Scientist: The target is a DUF1488 family protein from Caballeronia: MSADQRGVTFVLASKYGSVECTILRATLEACFWLPPNADDAKTLKIFHDGADRIQAIALRKLLAHPAARLELTTADFLRG

The starting antibody Fv, with each chain numbered sequentially, is: VH: EVQLVESGGGLVQPGKSLKLSCEASGFNFSNDMMHWVRQAPGRGLESVAYIRDDDDDIKYADAVKGRFTVSRDNAKNLLFLQMNILKSEDTAMYYCARGYEAKLYWGQGTMVTVSS VL: DIQMTQSPSSLPASLGDRVTINCQASQDSSERVNWYQQKPGKAPKLLIYYTDKTADGVPSRFSGSGSGRDSSFTISSLESEDIGSYYCQQFDSGDITFGPGTKLEIK

Where does it sit?

Colleague: Across helical residues including Ala30, Lys45, Asp49 and Arg53, and loop residues including Trp33 and Leu78. Binder residues always carry VH or VL; the rest are the target's. Every structure and binding change here is computed, with no confirmation by measurement.

Scientist: Does binding rise after VH R52S, D56E and Y100N?

Colleague: No, it is predicted to fall sharply. VH Arg52 hydrogen-bonds to the Phe32 and Trp33 backbone, VH Asp56 pairs with Lys42, and VH Tyr100 hydrogen-bonds to Arg53. The variant has no reliable pose; serine and asparagine may be too short to replace those contacts.

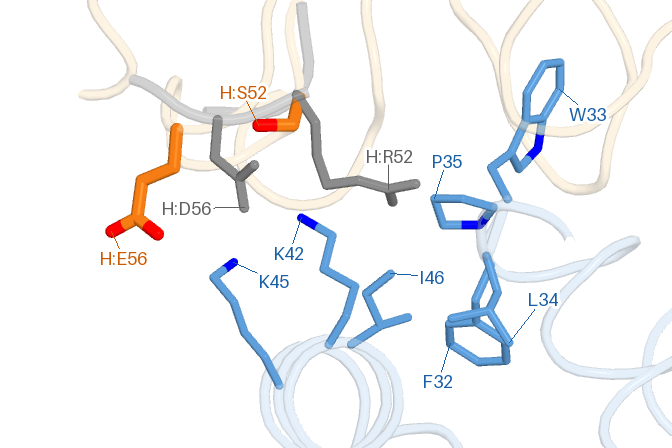
VH R52S and D56E overlaid on the earlier pose near Phe32, Trp33 and Lys42, with old side chains gray, new ones orange and target residues blue. Dashes in these pictures mark polar contacts in a single prediction; the text counts only contacts that most of the models share.

Scientist: Might VH M33W and R52L with VL S93F bind more poorly?

Colleague: Yes, much poorer binding is expected, with no trustworthy pose. All three original residues touch Trp33. Leucine and phenylalanine side chains cannot make the hydrogen bonds of VH Arg52 and VL Ser93, and tryptophan may crowd the space.

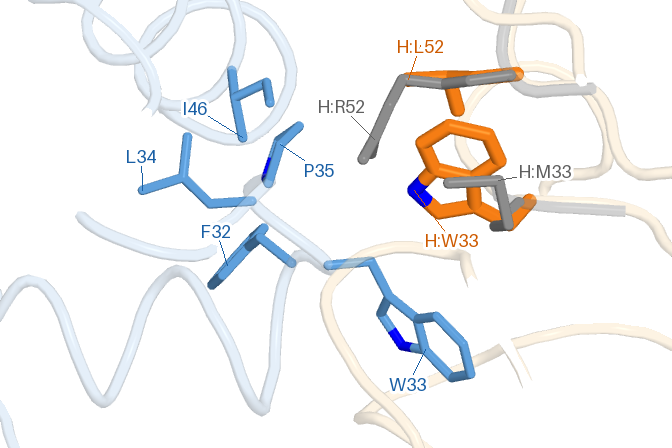
VH R52L and M33W overlaid on the earlier pose near Trp33 and Ile46.

Scientist: Would VH G99Y with VL D92T and S93D disrupt binding?

Colleague: Yes, severely, in the prediction, and the placement is uncertain. VH Gly99 grazes Trp33, so tyrosine may not fit. The VL edits also alter contacts with Trp33, Pro35 and Pro36.

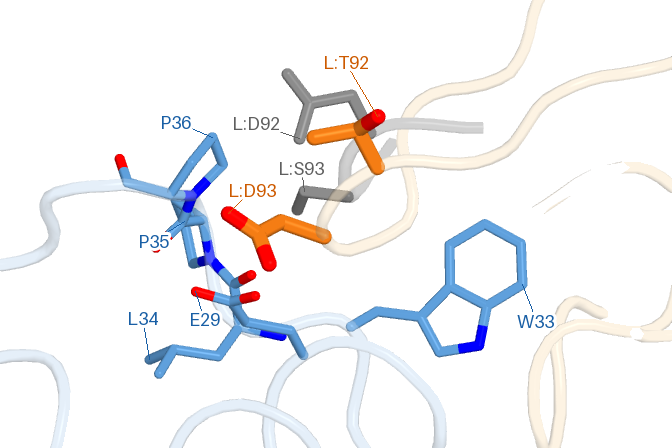
VL S93D and D92T overlaid on the earlier pose near Trp33, Pro35 and Pro36.

Scientist: Do VL T54L and F91Y weaken or strengthen the association?

Colleague: They are predicted to strengthen it, and both enter the baseline. VL Tyr91, in CDR-L3, keeps the ring against Trp33 and adds packing and a backbone hydrogen bond at Ala30. VH Glu101 also gains a backbone bond with Cys31. VL position 54 only brushes Gly80 either way, so the new hydroxyl is the likelier cause, though it is not isolated.

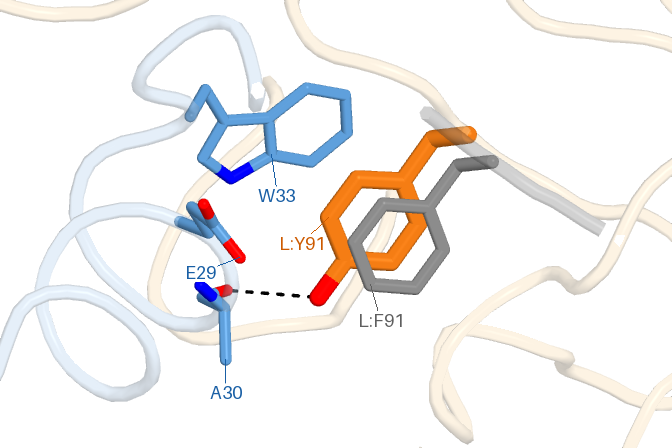
VL F91Y beside Ala30 and Trp33.

Scientist: Does binding rise after VH N28K, D53S and A102F?

Colleague: No, modelled binding drops steeply. VH positions 28 and 53 have no steady contact before or after, while VH Phe102 extends alanine's contact with Leu78 to Ala30, Cys31, Thr74 and Phe77. These contacts do not explain the loss.

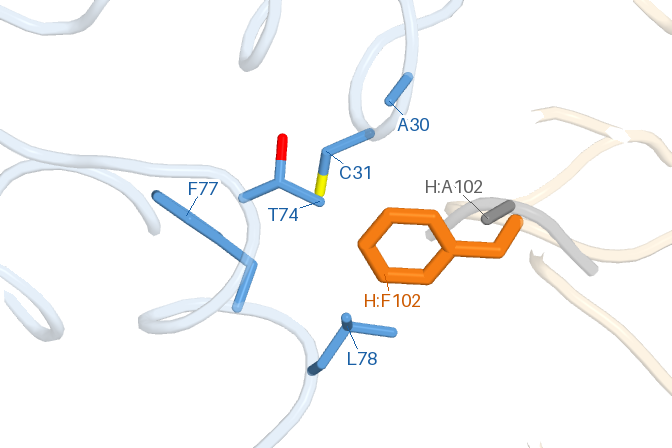
VH A102F among Ala30, Cys31, Thr74, Phe77 and Leu78.

Scientist: Might VH N31K and A102F with VL S30N bind more poorly?

Colleague: No, the prediction is better binding, and all three join the baseline. VH Lys31, in CDR-H1, turns a glancing contact with Asp49 into a salt bridge. VH Phe102, in CDR-H3, covers the same largely nonpolar patch as before, so that ring alone is unlikely to explain the previous loss. VL position 30 stays out of contact. The gains apparently outweigh losing the VH Tyr100 bond to Arg53 and the VL Arg32 bridge to Glu29.

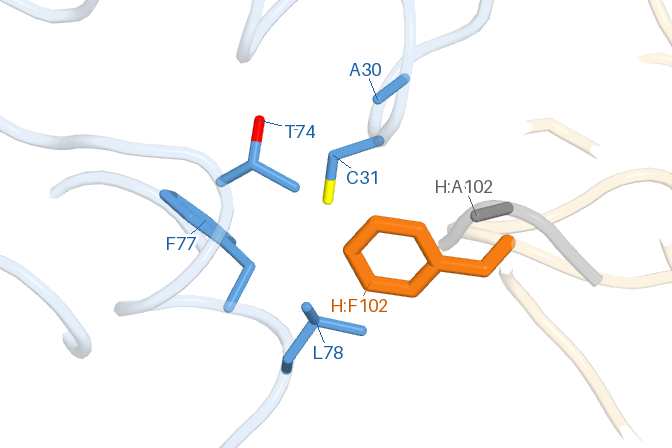
VH A102F beside Ala30, Cys31, Thr74, Phe77 and Leu78.

Scientist: Would VH E101Y with VL Y91M disrupt binding?

Colleague: Yes, heavy disruption is predicted. VH Tyr101 packs widely but gives up glutamate's salt bridge to Arg53 and backbone bond with Cys31. VL Met91 keeps Trp33 but loses Ala30. Extra packing seems a poor trade for those polar links.

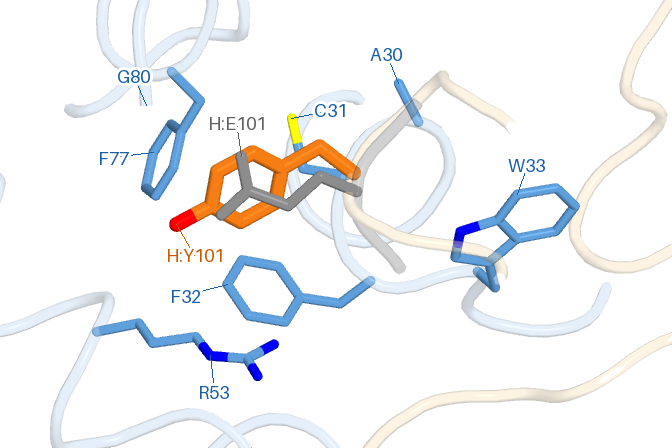
VH E101Y near Cys31, Phe32, Arg53 and Phe77.

Scientist: Do VH R52K and E101I with VL Y91Q weaken or strengthen the association?

Colleague: They weaken it greatly in the model, leaving no dependable pose. Isoleucine cannot pair with Arg53, glutamine lacks the ring that meets Trp33, and lysine offers fewer hydrogen-bond donors than arginine. Any could contribute.

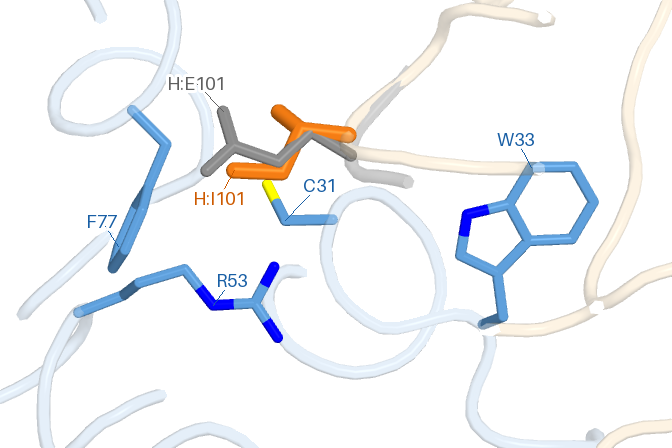
VH E101I near Cys31, Trp33 and Arg53.

Scientist: Does binding rise after VH E101A and F102V?

Colleague: No, a large fall is predicted. VH Ala101 keeps the backbone bonds but loses the Arg53 salt bridge, and VH Val102 reaches only Ala30 and Leu78. The loop's backbone alone seems insufficient.

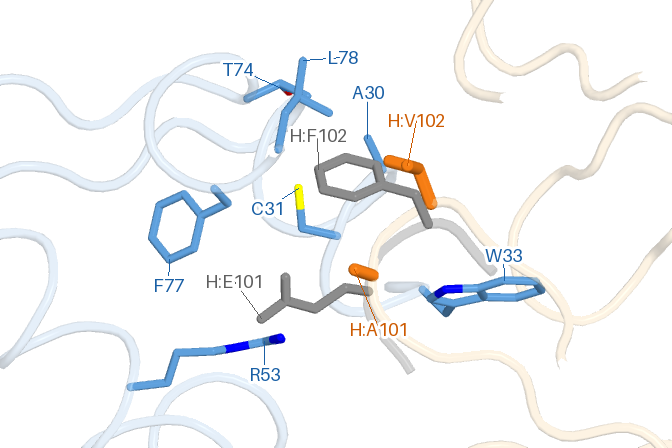
VH F102V and E101A near Ala30, Arg53, Phe77 and Leu78.

Scientist: Might VH D53L and Y100Q with VL Y91R bind more poorly?

Colleague: Yes, far poorer binding is expected, and no pose is convincing. Leucine cannot make the bridge VH Asp53 now has with Lys45, and arginine puts charge where VL Tyr91 lies against Ala30 and Trp33. VH Tyr100 has only slight contacts to lose.

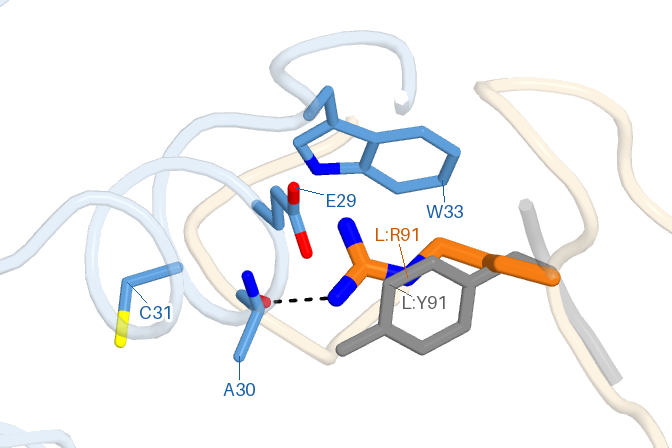
VL Y91R near Ala30 and Trp33.

Scientist: Would VH F102L with VL Y91L and G94V disrupt binding?

Colleague: Yes, the computed loss is large. VH Leu102 misses Phe77, and VL Leu91 loses Ala30. VL Val94 adds packing on Trp33 and Pro35, but neighbouring VL Ser93 loses its hydrogen bond. Nonpolar character alone apparently cannot replace the rings.

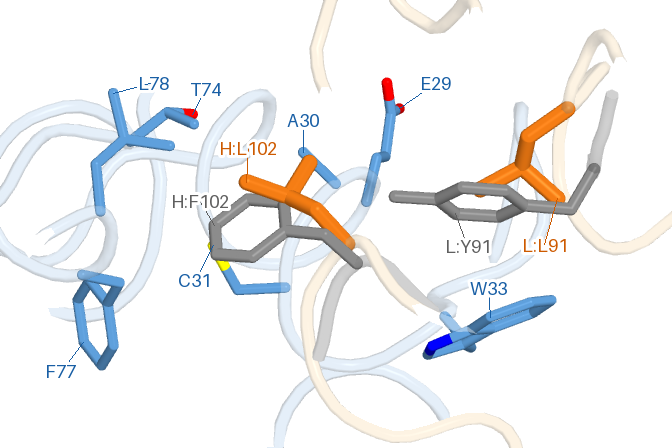
VH F102L and VL Y91L near Ala30, Trp33 and Phe77.

Scientist: Do VH E101W and VL Y91L weaken or strengthen the association?

Colleague: Predicted binding is much weaker, without a credible pose. The pair removes both the acid facing Arg53 and the hydroxyl facing Ala30, which plausibly explains it.

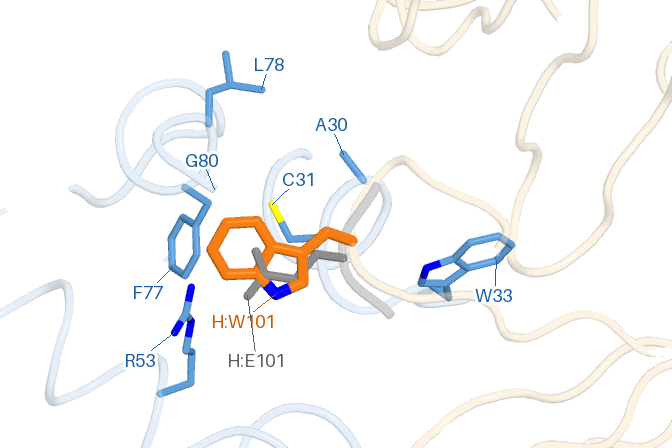
VH E101W near Cys31, Arg53 and Phe77.

Scientist: Does binding rise after VH D53S, G99A and K103Y?

Colleague: Yes, it is predicted to rise, making this the baseline. In CDR-H2, VH Asp53 pairs with Lys45 but sits near the like-charged Asp49; serine hydrogen-bonds to both, probably easing repulsion. VH Ala99 packs against Trp33, which glycine only grazes. VH Tyr103 has light contacts, while VH Glu101 gains a bridge to Arg79 and VH Asp56 loses its bridge to Lys42. Credit stays shared, and since VH D53S also appears in an earlier losing round, context may matter.

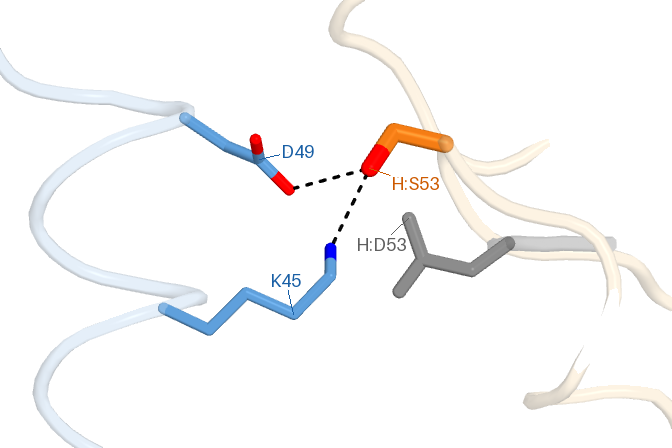
VH D53S beside Lys45 and Asp49, with the old binder overlaid on the new pose.

Scientist: Might VH N28K and I58L with VL K53R bind more poorly?

Colleague: No, predicted binding is similar, so the baseline stands. VH Lys28 gains a salt bridge to Asp52, VH position 58 stays out of contact, and VL Arg53 rests on Leu78 as lysine does. VH Glu101 loses its Arg79 bridge, perhaps cancelling the gain.

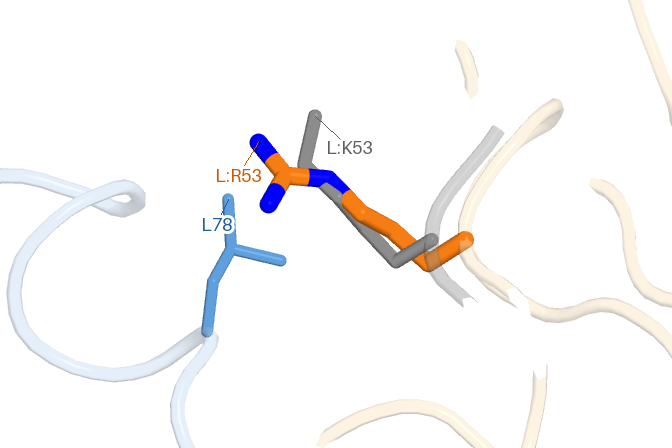
VL K53R beside Leu78.

Scientist: Would VH E101T and Y103E with VL R32Y disrupt binding?

Colleague: Yes, substantial disruption is predicted. VH Thr101 trades bridges to Arg53 and Arg79 for a hydrogen bond to Arg53. VL Tyr32 likewise replaces a bridge to Glu29 with a hydrogen bond and packing. VH Glu103 pairs with Arg79, apparently without compensating.

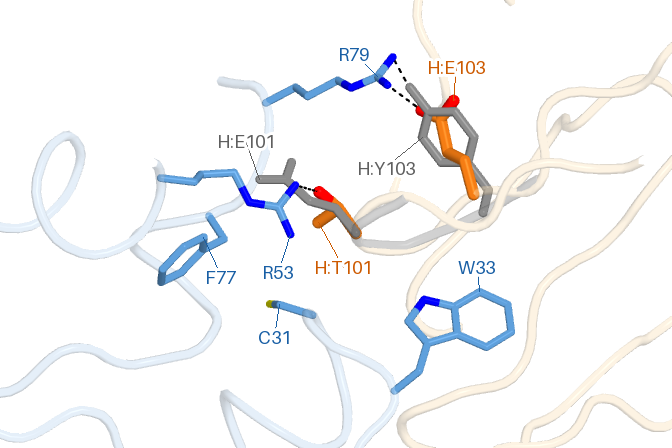
VH E101T and Y103E near Cys31, Arg53 and Arg79.

Scientist: Which design is best overall?

Colleague: The one carrying VH N31K, D53S, G99A, A102F and K103Y with VL S30N, T54L and F91Y. It has a confident modelled interface and is predicted to bind far better than the start: VH: EVQLVESGGGLVQPGKSLKLSCEASGFNFSKDMMHWVRQAPGRGLESVAYIRSDDDDIKYADAVKGRFTVSRDNAKNLLFLQMNILKSEDTAMYYCARAYEFYLYWGQGTMVTVSS VL: DIQMTQSPSSLPASLGDRVTINCQASQDSNERVNWYQQKPGKAPKLLIYYTDKLADGVPSRFSGSGSGRDSSFTISSLESEDIGSYYCQQYDSGDITFGPGTKLEIK

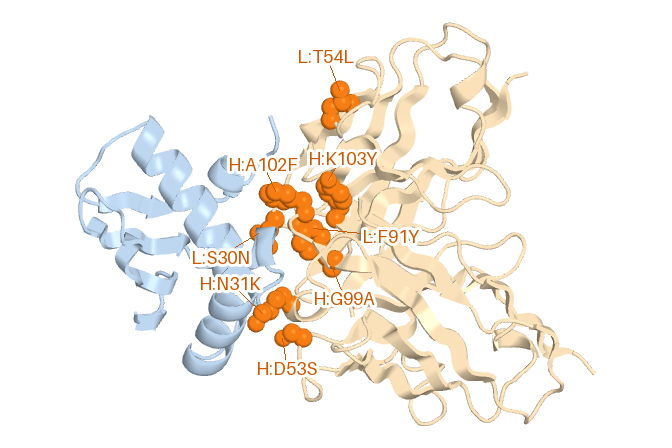
The final complex, with the target pale blue, the binder pale orange and side chains differing from the start as orange spheres.

Scientist: What does this target want from a binder?

Colleague: The predictions favor enclosing Trp33 with VH Met33, a small VH Ala99 and VL Tyr91, whose hydroxyl can reach the Ala30 backbone, while VH Arg52 and VL Ser93 bond to the Trp33 backbone. They favor an aromatic ring at VH 102 over Cys31, Thr74, Phe77 and Leu78, and an acid at VH 101 facing Arg53 and Arg79. Near Lys45 and Asp49, they favor lysine at VH 31 and a small neutral hydroxyl at VH 53.

They disfavor removing the acid at VH 101, replacing VH Arg52, giving up the rings at VL 91 and VH 102, or crowding Trp33. Those edits always come in combination, so their individual costs remain inferences.